Student: What surface does this 83-residue minibinder cover on its target, a recombinase family protein from Mycobacterium?

The target is MAQKQAASEPMQPLMFGYTRVSTDEQVNGYGLDAQRDTIDSQANRRGWTVEHFADEGVSGKAIGPQLQEVLQLLASGQGDGLVVAKLDRLSRSIVNASNIIESAQAQGWSLVILDLGVGASRGVV

The starting binder is MKVDIFSKDIEELLEVVKEAIEEMLKDGITEAEIHFKVTEEGVERLFEFLLELKKYVEKIPDNPFFIEFIIKNGEIKITIRRR

Predicted structure:
């Protein structure tokens, strides 16, 4: 007997948390854990289920392979939204970021940017 | 503080958000919520709006605010909270 999957689930949104570090950030040991912790903290406050996706060694000028996977999952209706910790984790390309925002609008999923401003220092010398 | 905006003009949104931030700094307000709807044309300019707002916020000493942005179905919510 086939089971109804999406229609019978709780009303807890399934969000895809996306994190990214450039090669330079990766060498310095910054970024991924802090981004994930921020996403998880907000997900707990809001009752989101989160699946995490990460691109390591990706500058953000092009859409990384894990972000491409997330966008494909969202386009096929397999999640409720995309969450990033900061604006620059989404993309460093105006064209790519605008296309992602337009896709969210056209396809009906949420785009969530948790903090537009600069956060705490990434490091102090 | 809550601010509901009935305009779909992205330039007006930027001014409203800046004014809300300045009121929060002046009056010690700890939270603001701004809601508006964006047209399809406005969505195309939305990333530029976010970049301009980010630049504005970066100029505030000690970066005292979280600024959250959510868009779903052409509805935008901007939440500004003290850290």
């Amino acid at each position: 007997m086939a089971q109804k999957q999406a229609a019978s689930e709780p009303m807890q949104p399934l969000m895809f948390g996306y994190t990214r570090v450039s090669t330079d950030e990766q060498v310095n040991g910054y970024g991924l854990d802090a981004q994930r912790d921020t996403i998880d903290s907000q997900a707990n406050r809001r009752g989101w289920t989160v699946e995490h996706f990460a691109d390591e060694g990706v500058s953000g000028k092009a859409i990384g392979p894990q972000l491409q996977e997330v966008l494909q999952l969202l386009a096929s209706g397999q999640g409720d939204g995309l969450v990033v910790a900061k604006l620059d984790r989404l993309s460093r390309s105006i064209v790519n970021a605008s296309n992602i925002i337009e896709s969210a609008q056209a396809q009906g999923w949420s785009l969530v940017i948790l903090d537009l401003g600069v956060g705490a220092s990434r490091g102090v010398v | 503080m809550k601010v509901d905006i009935f305009s779909k003009d992205i330039e007006e949104l930027l001014e409203v958000v800046k004014e809300a931030i300045e009121e929060m700094l002046k009056d010690g307000i700890t939270e603001a919520e701004i809601h508006f709807k964006v047209t399809e044309e406005g969505v195309e300019r939305l990333f530029e709006f976010l970049l301009e707002l980010k630049k504005y916020v970066e100029k505030i000493p000690d970066n005292p605010f979280f600024i959250e942005f959510i868009i779903k179905n052409g509805e935008i919510k901007i939440t500004i909270r003290r850290r």

Tutor: The binder's second helix lies on a hydrophobic patch including target Leu87, Ile94, Ile101 and Leu116, while its third strand pairs with the target strand from Ser110 to Ile113. All structures and binding effects here are computed predictions, not measurements. Residues numbered above 83 are the target's, and the rest are the binder's unless I say otherwise. Each trial modifies the baseline, the best design so far.

Student: Glu44 sits near the like-charged Glu102, Ile71 pairs with Leu111, and Arg81 is near target Arg46. Would E44K+I71V+R81P make a poorer binder?

Tutor: Yes, a poorer one is predicted. Both charge repulsions disappear and Val71 keeps the pairing, but Pro81 makes no lasting contact. Proline may disturb the binder's fourth strand.

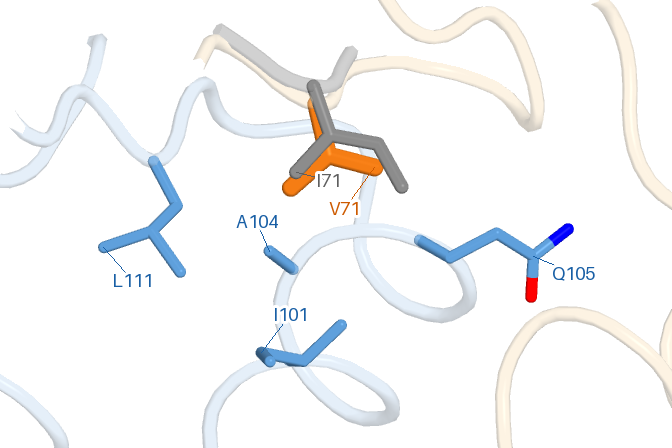
I71V near target Ile101 and Leu111, with the old side chain gray, the new one orange and target residues blue. These views use one predicted model apiece and draw its polar contacts as dashes; the text goes by what most predictions agree on, which may be fewer bonds.

Student: Helix residue Leu53 touches Leu116, and strand residue Ile70 touches Val112. How does L53W+I70M alter the interaction?

Tutor: The predicted interaction is greatly diminished. Both new side chains keep those partners, while Asn63 loses its packing against Val118. The contacts don't explain so large a drop.

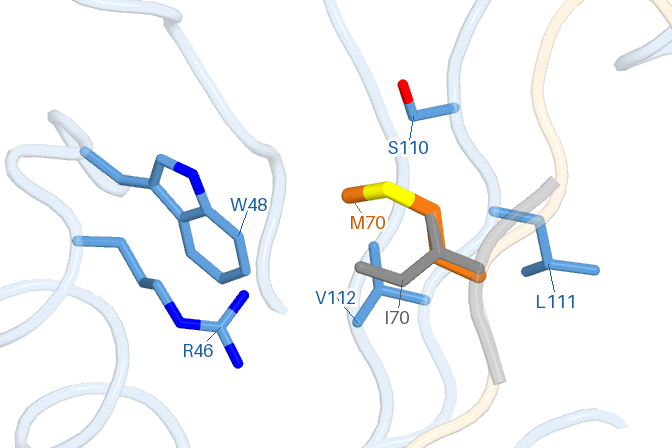
I70M beside target Ser110 and Val112.

Student: Val43 in the helix meets Ile101, Glu102 and Gln105, and Ile67 in the strand hydrogen-bonds through its backbone to Asp115 and Leu116. Does V43A+I67V reduce affinity?

Tutor: No, it raises predicted affinity, and this becomes the baseline. Ala43 rests against Ser98, Ile101 and Glu102, and Val67 keeps the backbone bonds. Leu46 now reaches Ile101, and Arg81 hydrogen-bonds to target Gln42. Smaller side chains may let the binder settle closer, though neither replacement is tested alone.

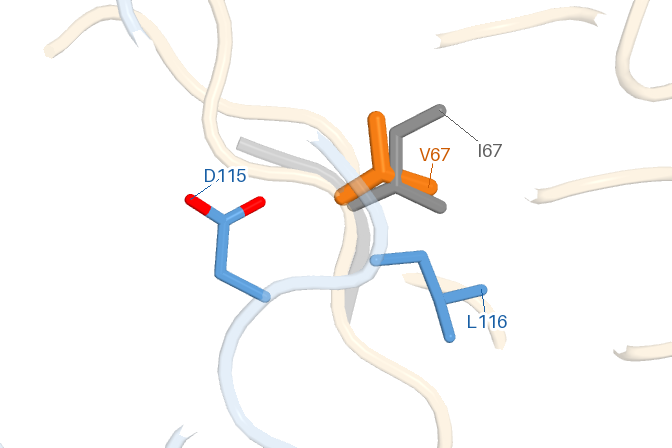
I67V beside target Asp115 and Leu116.

Student: On the strand, Glu68 forms a salt bridge with target Arg46, and Lys72 touches Ser110. What happens to binding with E68Y+K72N?

Tutor: Predicted binding decreases sharply. Tyr68 hydrogen-bonds to target Gln42 and Asn72 to Ser110, but the salt bridge goes, as does Val67's bond to Asp115. Neutral hydrogen bonds may be a poor substitute for the charge pair.

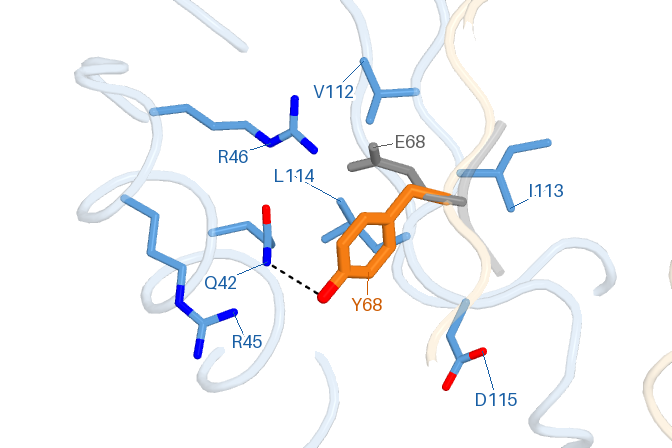
E68Y near target Gln42, Arg46 and Leu114.

Student: Val57 touches Gly117, loop residue Asn63 grazes it, and Phe69 lies against Ile113. Is binding increased, decreased or unchanged by V57L+N63P+F69A?

Tutor: Greatly decreased, by prediction. Leu57 adds contact with Leu116, and Pro63 has no stable partner. Ala69 keeps its backbone pairing and touches Leu116, but no longer packs against Ile113. Removing the ring plausibly leaves a hydrophobic gap.

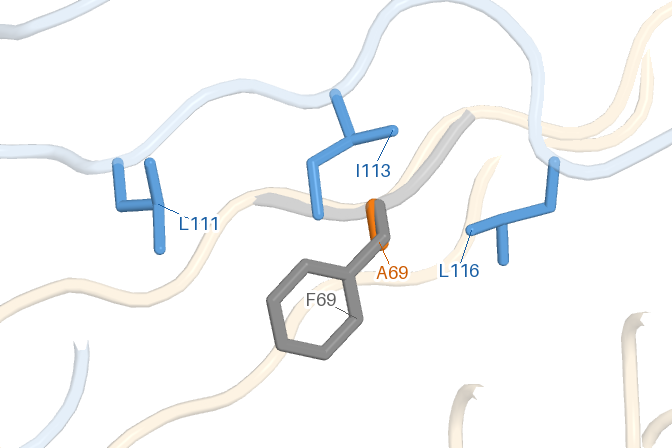
F69A near target Leu111, Ile113 and Leu116.

Student: Ala43 sits against Ser98, Ile101 and Glu102; Phe47 against Leu87, Ile94, Ala97 and Ile101; and Lys72 against Ser110. Is A43M+F47Y+K72R worth it?

Tutor: Probably not; binding is predicted to fall. Tyr47 and Arg72 keep their partners, but Met43 trades alanine's for Gln105, and Ile71 loses packing against Gln105 and Leu111. Methionine may be too long for alanine's niche.

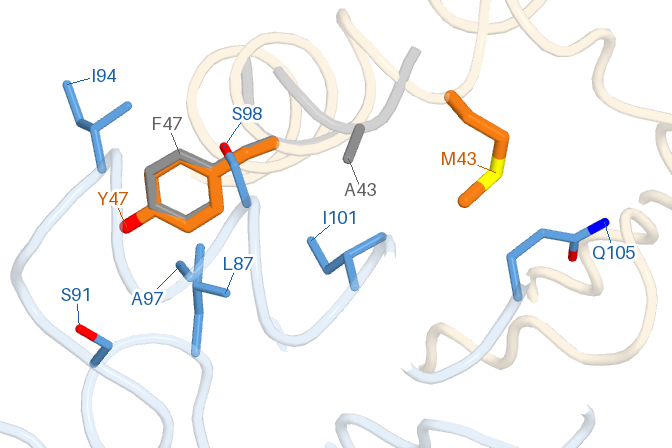
F47Y and A43M near target Leu87, Ile94, Ile101 and Gln105.

Student: In the helix, Leu46 touches Ile101, while Glu58 skims Leu116 and Val118. Suppose L46Y+E58V were present. Would the binder be poorer?

Tutor: Yes, it is expected to be. Tyr46 keeps Ile101 and adds a hydrogen bond to Gln105, and Val58 meets Gly117. These added contacts leave the decline unexplained.

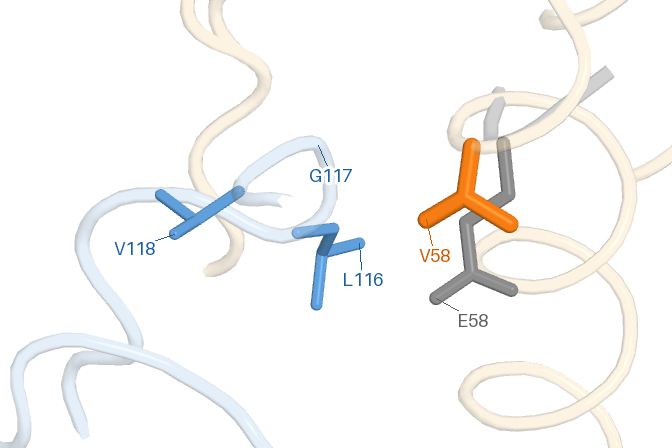
E58V beside target Leu116, Gly117 and Val118.

Student: Phe47 occupies the patch around Ile94, and Val67 bonds to Asp115 and Leu116. How does F47Y+V67F alter the interaction?

Tutor: The modelled interaction is diminished. Tyr47 adds a hydrogen bond to the Ser91 backbone, but Phe67 loses the backbone bonds, and Leu50 parts from Leu116. A bulky ring at 67 may pry this end of the strand away.

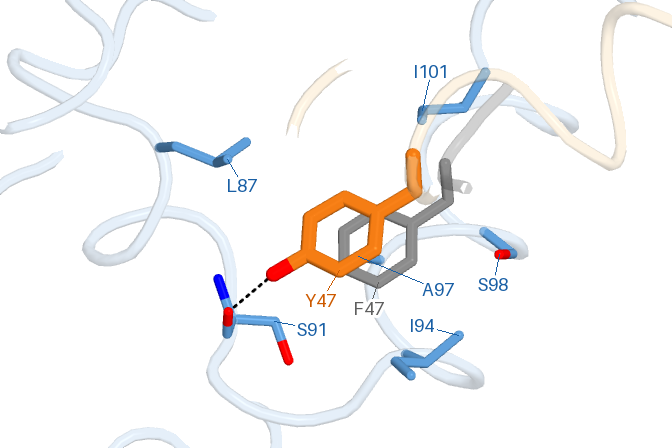
F47Y near target Leu87, Ser91 and Ile94.

Student: Ala43 nestles by Ile101, and Glu68 pairs with target Arg46. Does A43Y+E68K reduce affinity?

Tutor: Yes, it reduces computed affinity. Tyr43 rests on Gln105 instead, and Lys68 touches Val112 and Leu114 while placing a positive charge near target Arg46. Both bulk and repulsion could contribute.

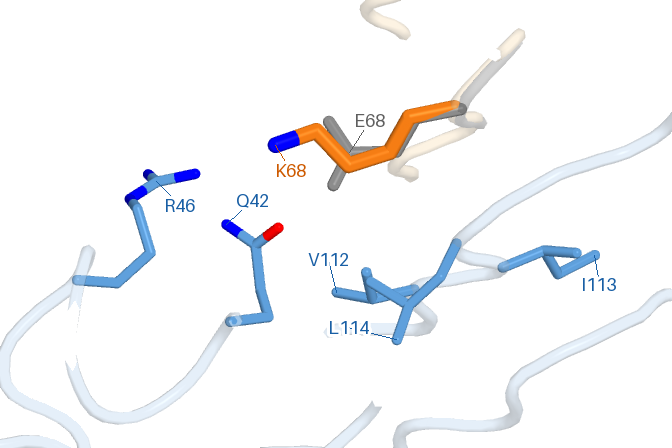
E68K near target Arg46, Val112 and Leu114.

Student: Asn63 brushes Gly117, Glu68 bridges to target Arg46, and Phe69 meets Ile113. What happens with N63A+E68H+F69W?

Tutor: Binding is predicted to decrease steeply. Ala63 has no regular contact, His68 hydrogen-bonds to target Arg46, and Trp69 stays on Ile113. Phe66 and Val67 lose their hold on Asp115. Largely neutral histidine probably cannot match glutamate's attraction, and tryptophan may crowd the strand.

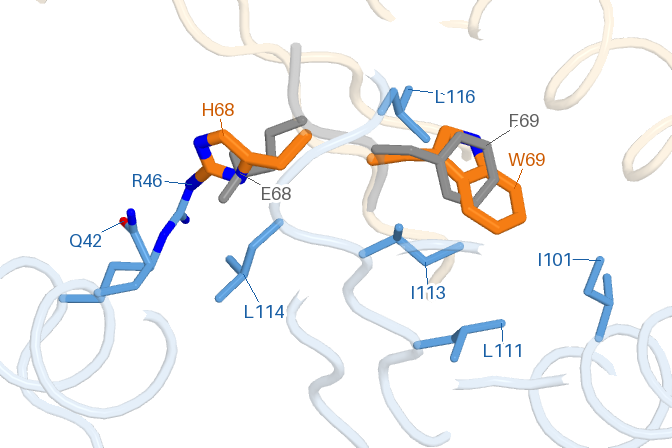
F69W and E68H near target Arg46, Ile113 and Leu114.

Student: Besides Glu68's bridge to target Arg46, the terminal Arg83 has one to Asp115, though it lies near Lys86. How would you classify E68A+R83W?

Tutor: Decreased, in predicted binding. Ala68 still touches Leu114, and Trp83 only grazes Arg122. Losing both salt bridges is a likely cause, alongside lost strand contacts at Val67 and Ile71.

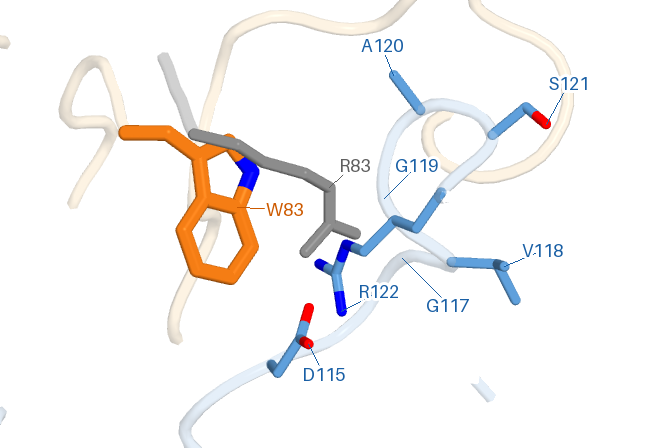
R83W near target Asp115 and Arg122.

Student: Leu46 touches Ile101, Glu58 skims Leu116 and Val118, and Ile71 lies against Gln105 and Leu111. Is L46I+E58D+I71L worthwhile?

Tutor: Probably, yes. A gain is predicted, and all three replacements join the baseline. Ile46 keeps Ile101, Asp58 remains peripheral, and Leu71 retains only its backbone bond to Leu111, which Phe69 now packs against. The hydrophobic side chains may fit together better, but no single replacement can take the credit.

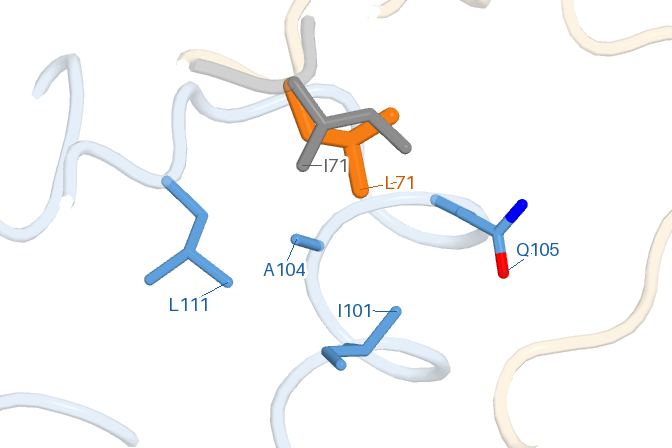
I71L near target Ile101, Gln105 and Leu111.

Student: Phe47 covers Leu87, Ile94, Ala97 and Ile101, and Asp58 brushes the loop around Gly117. Would F47L+D58S make a poorer binder?

Tutor: No, it is predicted to be about as good, and the baseline stays. Leu47 exchanges Leu87 for Ser98 and keeps the rest, while Ser58 just reaches Val118. This patch apparently doesn't require an aromatic ring.

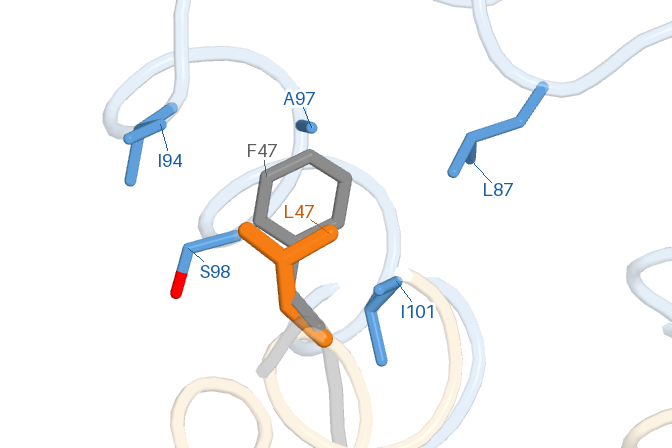
F47L near target Ile94, Ala97, Ser98 and Ile101.

Student: Ala43 meets Ser98, Ile101 and Glu102, while Glu68 and Arg83 bridge to target Arg46 and Asp115. How does A43L+E68L+R83N alter the interaction?

Tutor: The computed interaction is much diminished. Leu43 shifts to Glu102 and Gln105, Leu68 touches Leu114, and Asn83 meets Arg122. The missing salt bridges probably compound a poor fit at 43.

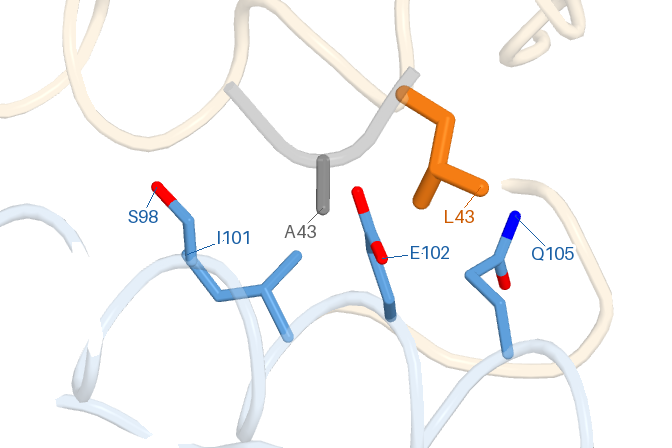
A43L near target Ser98, Ile101, Glu102 and Gln105.

Student: Glu44 now grazes Ser98, and Lys72 touches Ser110. Does E44K+K72R reduce affinity?

Tutor: No, predicted affinity is about the same, so the baseline stands. Lys44 skims Glu102 and Arg72 keeps Ser110, although Ala43 loses its packing. Both replaced positions seem tolerant, perhaps because they lie at the rim.

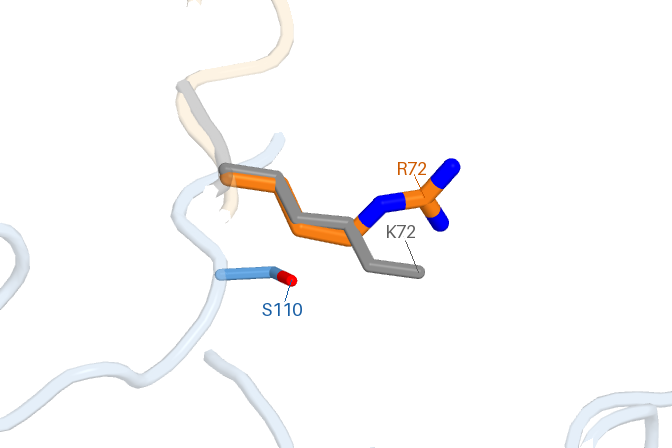
K72R beside target Ser110.

Student: Val67 bonds to Asp115 and Leu116, and Arg83 pairs with Asp115. What happens if V67T+R83K is introduced?

Tutor: Predicted binding stays roughly put, and the baseline is kept. Thr67, branched like valine, preserves the backbone bonds and packing. Lys83 makes no persistent contact, which suggests the terminal salt bridge is dispensable.

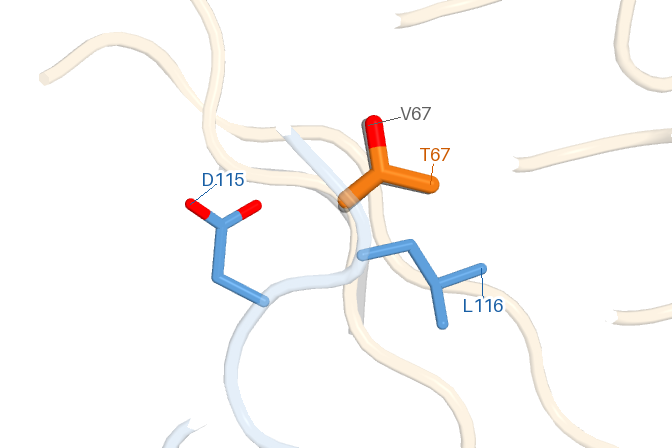
V67T beside target Asp115 and Leu116.

Student: Glu44 brushes Ser98, Glu68 pairs with target Arg46, and Phe69 covers Leu111 and Ile113. Is binding increased, decreased or unchanged with E44F+E68L+F69E?

Tutor: Strongly decreased, in the prediction. Phe44 reaches Ile94. Leu68 takes over the backbone bond to Ile113, Glu69 bridges to target Arg46, and Ile70 pairs with Leu111. The strand appears to slip by one residue, perhaps to keep glutamate off the hydrophobic face, and Leu50 loses Ile113 and Leu116.

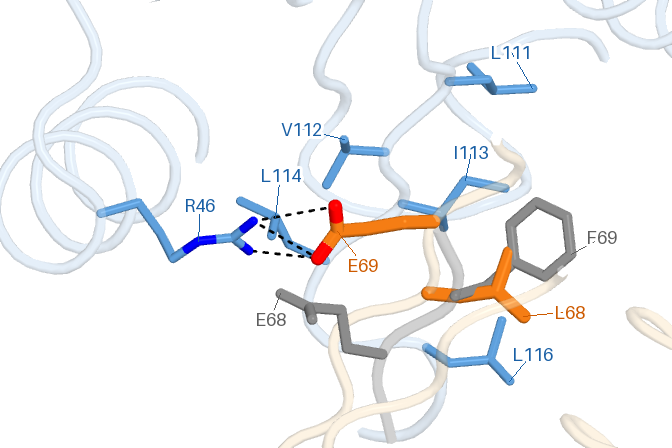
F69E and E68L near target Arg46, Val112 and Ile113.

Student: Phe47 lies on the patch around Ile94, Phe69 covers Leu111 and Ile113, and Leu71 pairs with Leu111. Is F47M+F69L+L71S worth trying?

Tutor: Probably not; binding is expected to fall. Met47 loses Ile94, which Leu51 picks up. Leu69 and Ser71 keep their backbone bonds, but Phe69's packing is gone, and Leu50 and Lys54 leave Leu87. Strand pairing probably cannot compensate for a thinner hydrophobic core.

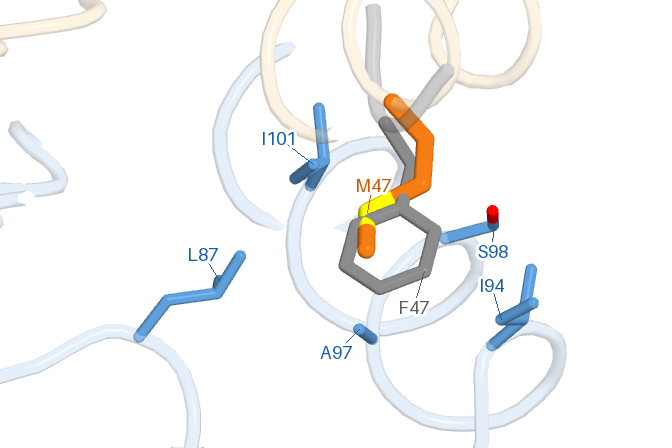
F47M near target Leu87, Ala97 and Ile101.

Student: Which design comes out best overall?

Tutor: The baseline carrying V43A+L46I+E58D+I67V+I71L. It is predicted to bind far better than the start, with a confidently modelled interface.

Its sequence is MKVDIFSKDIEELLEVVKEAIEEMLKDGITEAEIHFKVTEEGAERIFEFLLELKKYVDKIPDNPFFVEFILKNGEIKITIRRR

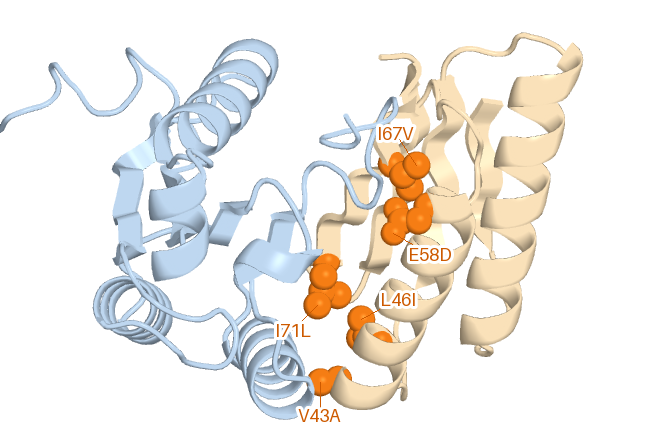
The final complex, with the target pale blue, the binder pale orange and side chains that differ from the start as orange spheres.

Student: So what does this target want from a binder?

Tutor: The replacements come in groups, so individual preferences are inferences. The predictions favor a strand whose backbone at 67, 69 and 71 pairs with Leu116, Ile113 and Leu111. Along it, they favor compact valine or threonine at 67, glutamate at 68 facing target Arg46, phenylalanine at 69 over Leu111 and Ile113, and leucine at 71. Every trial that replaces Glu68 or Phe69 fares worse.

On the helix, they favor a small alanine at 43 and hydrophobic side chains across the target's patch: isoleucine at 46, phenylalanine or leucine at 47, and the leucines at 50 and 53. Positions 44, 58, 72 and 83 appear to accept other polar residues.

They disfavor bulk at 43 or 67, loss of the negative charge at 68, and a smaller, larger or charged side chain at 69. Designs that add a side-chain hydrogen bond while giving up strand pairing or the bridge to target Arg46 are still predicted to bind less well.